# Mutational analysis of a nanobody designed against lumazine synthase

The target was 6,7-dimethyl-8-ribityllumazine synthase from Legionellales, an enzyme of riboflavin biosynthesis.

Target sequence: MSNQNSVLVISSAYYATLAKKHLQQCEQFLQHSGLTYDIEHVKAGAYELPAVLLQFEKHRPYRGYLLLGLVLEGSTDHYQFIWQHLKECFIQFTLQGKFFGNAIVTASTHALLTERVEQGHRAKEAVEALNYLLNLNAKIKL

The site comprised a target strand (Tyr37 to His41), the loop leading into it (Gly34 to Thr36) and a helix face (Lys20 to Gln31), together with the N-terminal residues, His59 and Arg60. The binder was a 113-residue nanobody, numbered sequentially rather than by an antibody scheme.

Starting sequence: DVQLQASGGGSVQAGGSLRLSCVASQNISKFPQLGWYRQVPGSQRERVALIQGDKIYYAGSVEGRFTISRDNAKNSIYLQMNNLKPEDSAVYYCRAQSSSQYWGQGTQVTVSS

Predicted complex (target, then binder):
Amino acid sequence: MSNQNSVLVISSAYYATLAKKHLQQCEQFLQHSGLTYDIEHVKAGAYELPAVLLQFEKHRPYRGYLLLGLVLEGSTDHYQFIWQHLKECFIQFTLQGKFFGNAIVTASTHALLTERVEQGHRAKEAVEALNYLLNLNAKIKL
Amino acid sequence: DVQLQASGGGSVQAGGSLRLSCVASQNISKFPQLGWYRQVPGSQRERVALIQGDKIYYAGSVEGRFTISRDNAKNSIYLQMNNLKPEDSAVYYCRAQSSSQYWGQGTQVTVSS
């Protein structure tokens, strides 16, 4: 039996207090869009989000996914490595016909990361894009 | 850290009614999602009714027969189940969710023909 809620929110752990704020904003936008959802709390960072999505796709698929992460851009190759991994996964998900929203917020400093989360622009855009894709799919099948 | 206590289950003949109650240990007005789920042995837990924000959603099989409600003053969530059918037999669980999710212990509903 497939899931009855439309969206799985996959929320990574890093920057816990800020992650909670980000999640609350995503929930508000999901509710406003009429999207029902479940939450999977990942005890890891943004790098692991695609793997969690694939576990659910294999065992208990949702109609769509919302990927929440907070990533400091930093001054190291580690940021570039994480983001390149995510981009490749997102390309593959798109080509496989998976519906997801990218609610990963990045910033060069913690202060800027906090500001971007509090503004809520990434959360809003990710949810609206996901909602559009899900509604488009439903419309085409009519 | 919320405790949910479900009650109101029991045995009833088809066509009958039951009212499930779920009392929370804390204020439920803060939770963006409050709901009732049910599970038959060997199956995944399925959504029966959900309050999400100011909207209510029902499983198609119970729409028109079941009504979810809340009483914030009593920290309680209810499920009124009318015109019960044998297919409604299950363990019913209440759920409250925000950044964390909390489940009641379940209450058995058995509908005999």

All structures and binding outcomes described here were computed, and none was measured in a laboratory. Each round was compared with the baseline, the best design up to that point.

## 1. P32K+I56P

In this binder, P32K+I56P sharply reduced predicted binding. Binder Pro32, in CDR1, had grazed target Glu27, Gln31 and Tyr37, while Ile56, in CDR2, had no stable contact. The variant could not be placed reliably on the target. Removing one proline and adding another may have disturbed the loops, but these sparse contacts did not establish a cause.

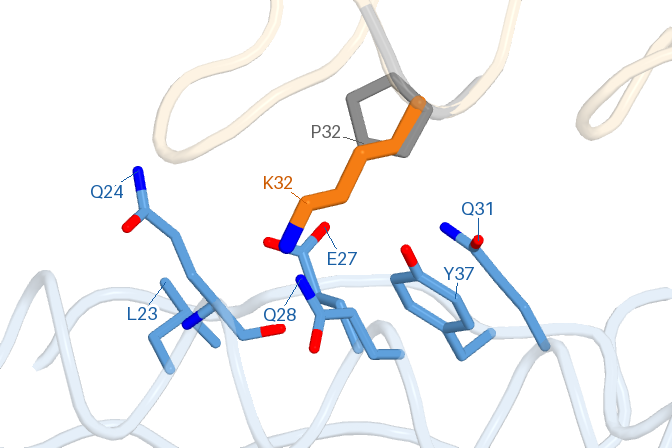
P32K near target Glu27, Gln31 and Tyr37, with the old side chain in gray, the new one in orange and target residues in blue. The close-ups each come from a single predicted structure, whose polar contacts are dashed; the text goes by what most predictions agree on, which may be fewer bonds.

## 2. Q52I+S100L

For Q52I+S100L, predicted affinity fell far below the baseline. Binder Gln52, in CDR2, had rested against target Gln31, Thr36 and Tyr37 and hydrogen-bonded to the Leu35 backbone. Binder Ser100, in CDR3, had only brushed target His41. No dependable complex emerged. An isoleucine side chain cannot form the hydrogen bond, which may have contributed. The starting design remained the baseline.

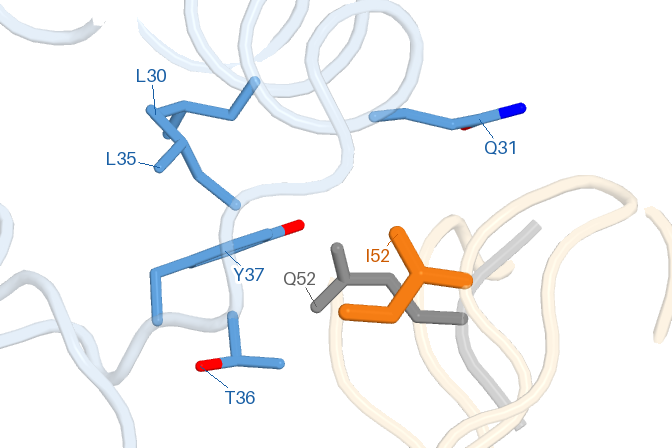
Q52I beside target Gln31, Leu35, Thr36 and Tyr37.

## 3. S99T+S100E

The S99T+S100E variant was expected to bind much more tightly than the baseline. In CDR3, Thr99 kept the serine's backbone hydrogen bond to target His41, but packed against Leu23 and Gln24 of the target helix instead of Lys20. Binder Glu100, like its predecessor, scarcely reached His41. Threonine's extra methyl group plausibly improved the fit against the helix, although neither mutation was tested alone. Both were carried forward.

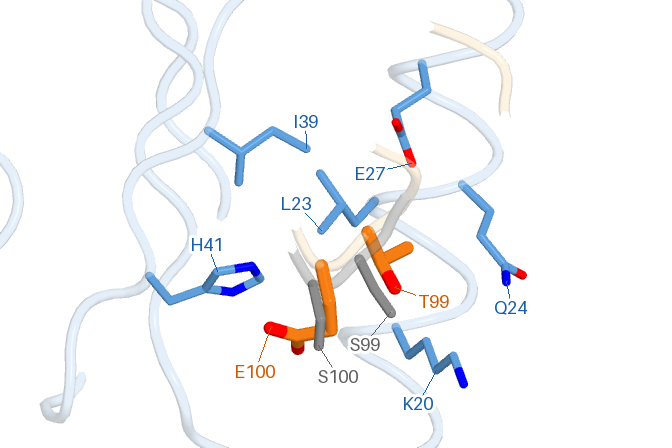
S99T+S100E with target Lys20, Leu23, Gln24 and His41.

## 4. L50V+T99S

L50V+T99S produced far weaker modelled binding and was discarded. Binder Leu50, in CDR2, had lain against target Thr36, and binder Thr99 against the helix. The variant had no reliable placement. Each mutation removed a carbon from a contacting side chain, so lost packing at either position could have been responsible.

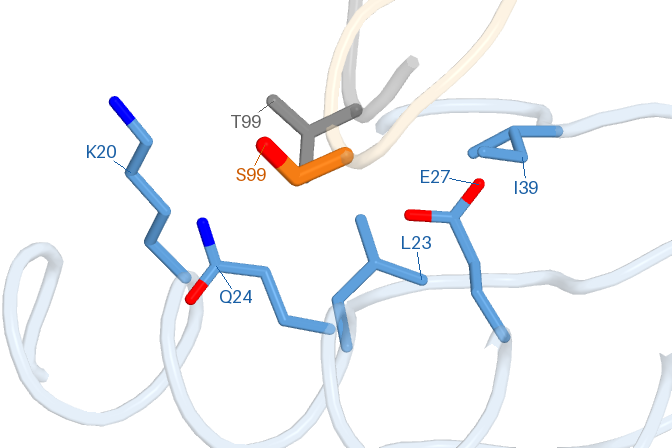
T99S facing target Leu23, Gln24 and Glu27.

## 5. Y57H+S98K

The prediction placed Y57H+S98K above the baseline. In CDR2, His57 preserved the tyrosine's packing against target Thr36. In CDR3, Ser98 had skimmed target Glu27 and Ile39, whereas Lys98 skimmed only Glu27. Elsewhere, binder Thr99 gained a hydrogen bond to Glu27 and left target Gln24, binder Glu100 settled against target His41, and binder Gln52 lost its packing with target Gln31.

A positive charge near Glu27 may have helped seat CDR3, though the histidine's contribution could not be separated. Both mutations entered the baseline.

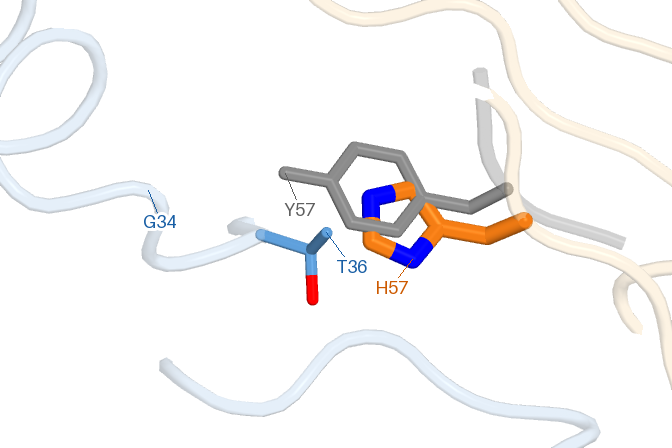
Y57H next to target Gly34 and Thr36.

## 6. L50I+K98R

L50I+K98R reduced predicted binding and was not retained. Binder Ile50 still met target Thr36, and Arg98 made glancing contact with target Gln24 as well as Glu27. Binder Gln52 regained its packing with target Gln31, while binder Gln33 lost its packing with target Tyr37. These small exchanges did not clearly explain the decline.

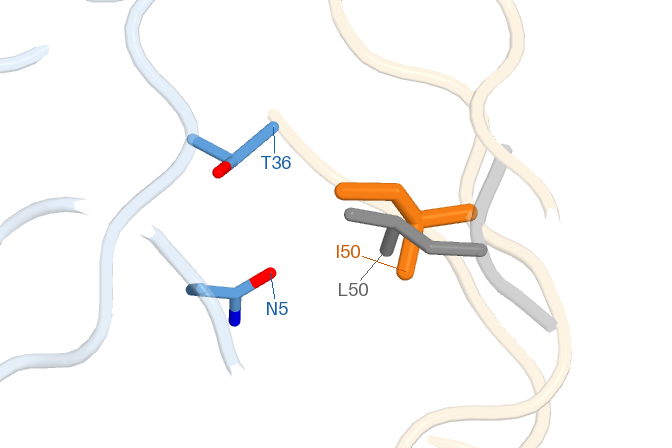
L50I with target Asn5 and Thr36.

## 7. A59S+E100H

For A59S+E100H, computed affinity stayed about level, and the baseline was kept. Binder position 59, in CDR2, packed against target Asn3 as either residue. Binder His100 maintained the packing with target His41 and added a hydrogen bond to it. The extra bond brought no evident net gain, and a negative charge at position 100 appeared dispensable.

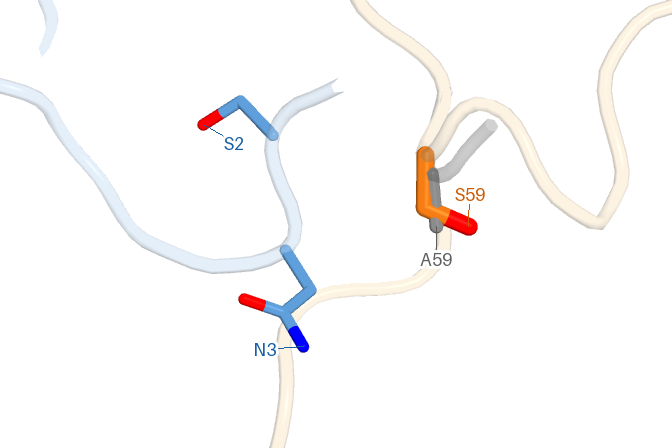
A59S beside target Ser2 and Asn3.

## 8. L50W+T99D

The L50W+T99D variant was expected to bind much more weakly than the baseline. Binder Leu50 had contacted target Thr36, while Thr99 had packed against target Leu23 and hydrogen-bonded to Glu27 and His41. No convincing arrangement was found, and the pair was dropped. Aspartate may have been repelled by Glu27, or tryptophan may have been too large beside Thr36.

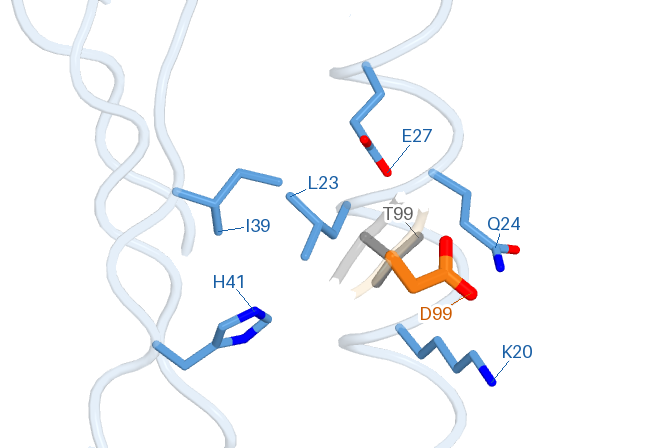
T99D among target Leu23, Glu27 and His41.

## 9. P32G+R95G

P32G+R95G produced much weaker predicted binding and was set aside. Binder Pro32 had rested on target Gln31, and Arg95, in CDR3, had formed a salt bridge with target Asp38. The variant's position on the target was uncertain. Glycine cannot supply that charge pair, and two new glycines may also have loosened the loops.

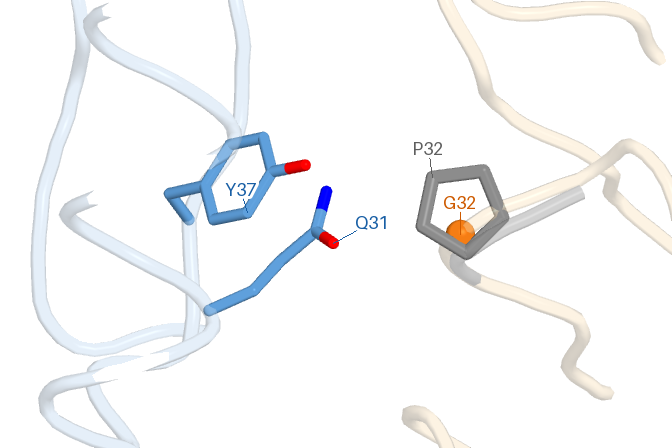
P32G near target Gln31 and Tyr37.

## 10. Q33V+Q52M

Modelling placed Q33V+Q52M far below the baseline, which was retained. Both binder glutamines had hydrogen-bonded to the target backbone, Gln33 (CDR1) at Tyr37 and Gln52 at Leu35, and both had packed against Tyr37. The variant yielded no trustworthy complex. Valine and methionine offer packing surface but cannot replace an amide's hydrogen bonds, suggesting that this stretch of backbone needed polar partners.

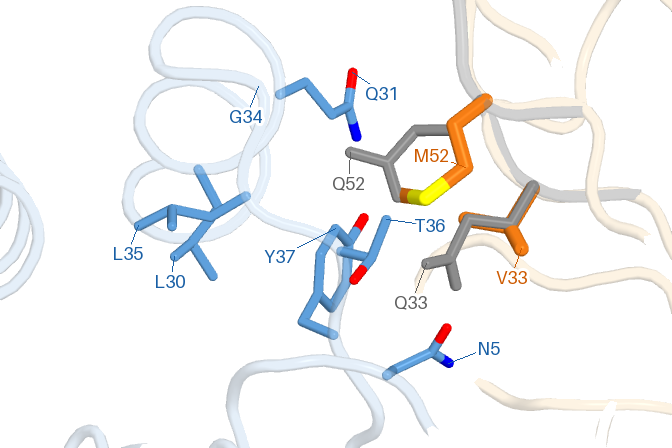
Q33V+Q52M along target Leu35, Thr36 and Tyr37.

## 11. K98S+E100S

In this binder, K98S+E100S lowered predicted binding. Binder Ser98 lightly touched target Glu27 and Ile39, and Ser100 only grazed target His41, against which Glu100 had packed. The loss of that packing, or of the lysine's charge near Glu27, could have accounted for the decline. Lys98 and Glu100 were kept.

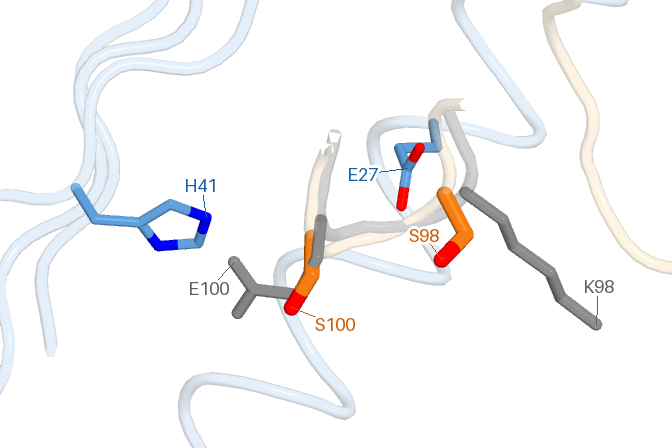
K98S+E100S with target Glu27 and His41.

## 12. P32V+Y58L

For P32V+Y58L, modelled affinity remained close to the baseline. Binder Val32 kept the contact with target Gln31 and added Tyr37, while Leu58, in CDR2, stayed as marginal to target Ser2 as the tyrosine had been. Binder Glu100 lost its packing with target His41. Both mutations appeared tolerated, but neither was adopted.

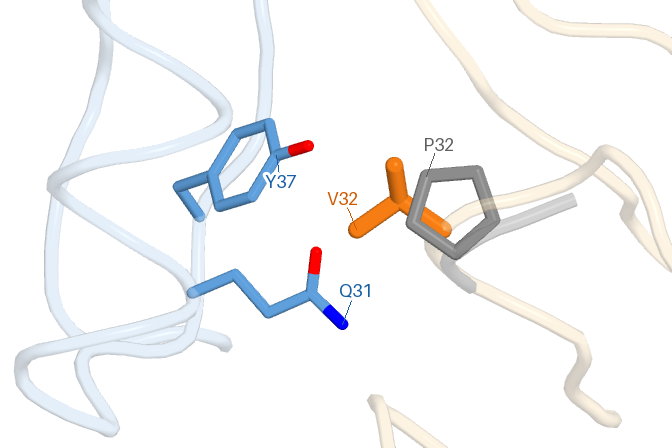
P32V beside target Gln31 and Tyr37.

## 13. P32W+T99K

The P32W+T99K variant was expected to bind far more weakly and was rejected. Binder Pro32 had met target Gln31, and Thr99 had engaged target Leu23, Glu27 and His41. The new contacts could not be assigned with confidence. Although lysine complements Glu27 in charge, either large replacement may have crowded the helix.

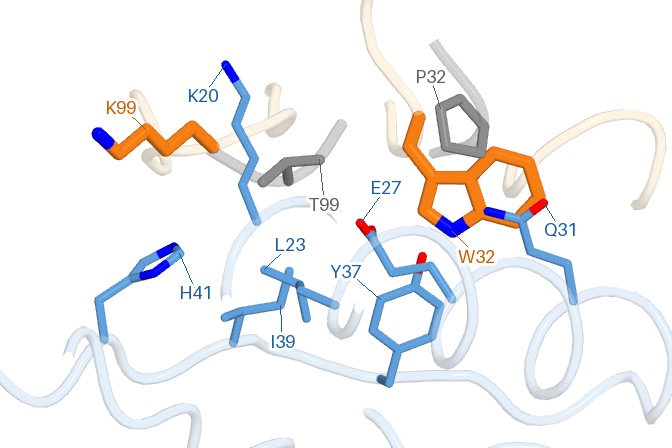
P32W+T99K with target Leu23, Glu27, Gln31 and His41.

## 14. P32A+Q97M

P32A+Q97M produced tighter predicted binding. Binder Ala32 preserved the contact with target Gln31. In CDR3, Gln97 had packed against target Ile39 and hydrogen-bonded to the Tyr37 backbone, whereas Met97 packed against both residues without that bond. Binder Gln33 ceased to pack against Tyr37. A flexible nonpolar side chain plausibly suited this hydrophobic patch, although alanine may have contributed too. The pair joined the baseline.

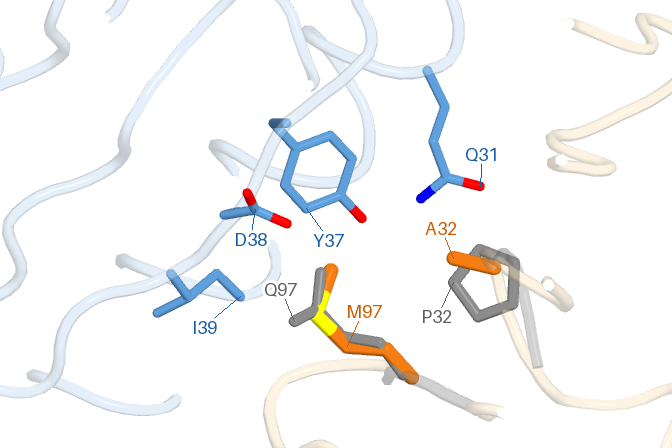
P32A+Q97M near target Gln31, Tyr37 and Ile39.

## 15. L50R+R95Y

The calculation put L50R+R95Y far below the baseline, and it was discarded. Binder Leu50 had packed against target Thr36, and Arg95 had paired with target Asp38. No reliable binding geometry was obtained. As in round 9, removal of the salt bridge was a likely factor, but a long, charged residue at position 50 could also have been disruptive.

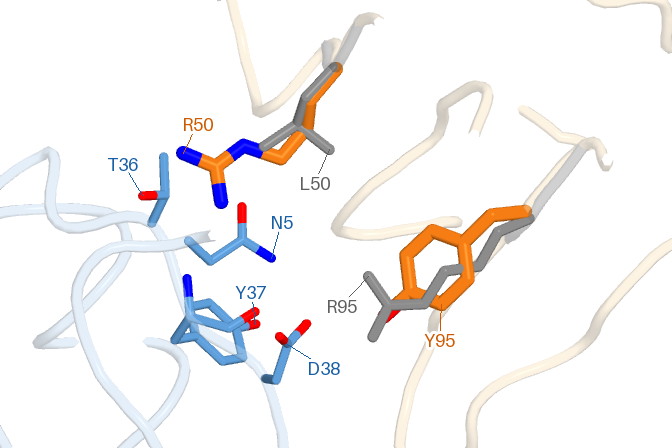
L50R+R95Y facing target Thr36 and Asp38.

## 16. A32F+T99S

A32F+T99S greatly reduced modelled binding and was not kept. The binder shifted, and neither new residue held a stable contact, whereas Ala32 had met target Gln31 and Thr99 had engaged target Leu23, Glu27 and His41. Packing was also lost between binder Glu46 and target Asn3, and between binder Gln52 and target Thr36. Aromatic bulk at position 32, loss of the threonine methyl group, or both may have displaced the binder.

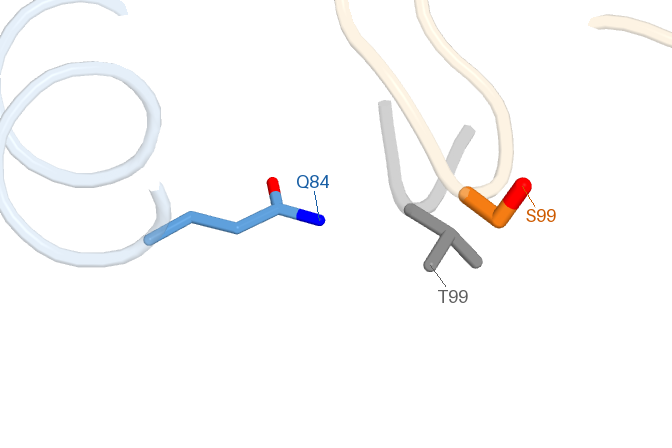
T99S shown with target Gln84.

## 17. H57Q+Y58S

For H57Q+Y58S, predicted affinity stayed roughly level, leaving the baseline unchanged. Binder Gln57 only brushed target Thr36, against which histidine had packed, and position 58 remained at the fringe of target Ser2. Neither aromatic ring appeared essential.

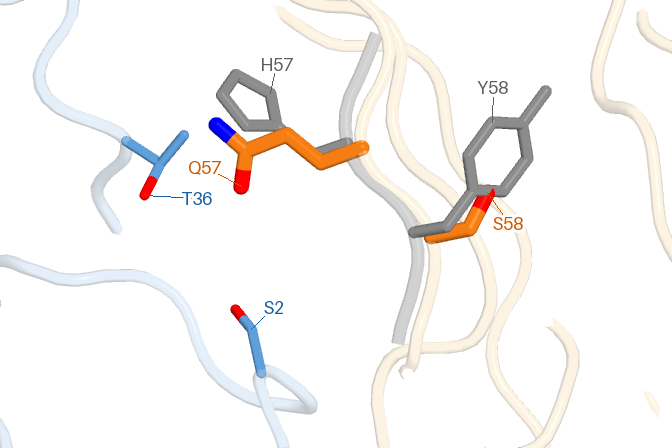
H57Q+Y58S with target Ser2 and Thr36.

## Final design and target preferences

The best design, from round 14, carried P32A+Y57H+Q97M+S98K+S99T+S100E and was predicted to bind far better than the starting nanobody, with a confidently modelled interface.

Final sequence: DVQLQASGGGSVQAGGSLRLSCVASQNISKFAQLGWYRQVPGSQRERVALIQGDKIHYAGSVEGRFTISRDNAKNSIYLQMNNLKPEDSAVYYCRAMKTEQYWGQGTQVTVSS

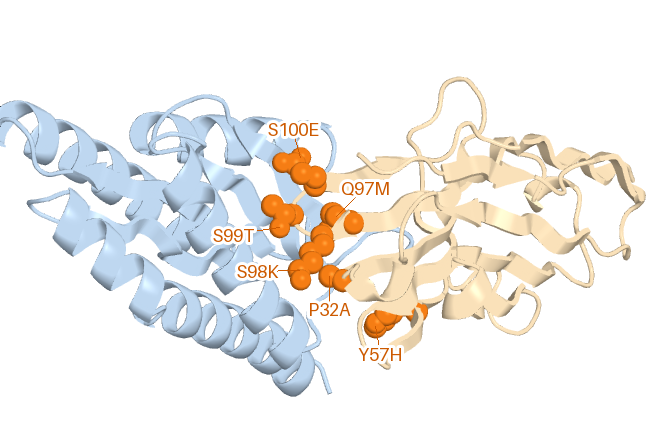
The final complex, with the target in pale blue, the binder in pale orange and side chains that differ from the start as orange spheres.

Along the target strand and its preceding loop, the predictions favored binder Gln33 and Gln52 as hydrogen-bond partners for the backbone, and Arg95 opposite target Asp38. They favored medium-sized nonpolar residues alongside these: Leu50 against target Thr36, and Met97 against target Tyr37 and Ile39. At the helix, they favored Thr99, which combined packing against target Leu23 with hydrogen bonds to Glu27 and the strand's His41, and a compact residue at binder position 32 (alanine, proline or valine).

The preferred designs also had lysine at binder position 98 and glutamate or histidine at 100, while positions 57 to 59 tolerated change. Binder framework residues 44 to 47 contacted target Arg60 and the N-terminus but were never varied.

The predictions disfavored variants with aromatics, lysine or glycine at binder position 32, nonpolar residues at 33 or 52, or any tested replacement of Leu50, Arg95 or Thr99. Because mutations were always made in pairs, these preferences for individual positions remained inferences.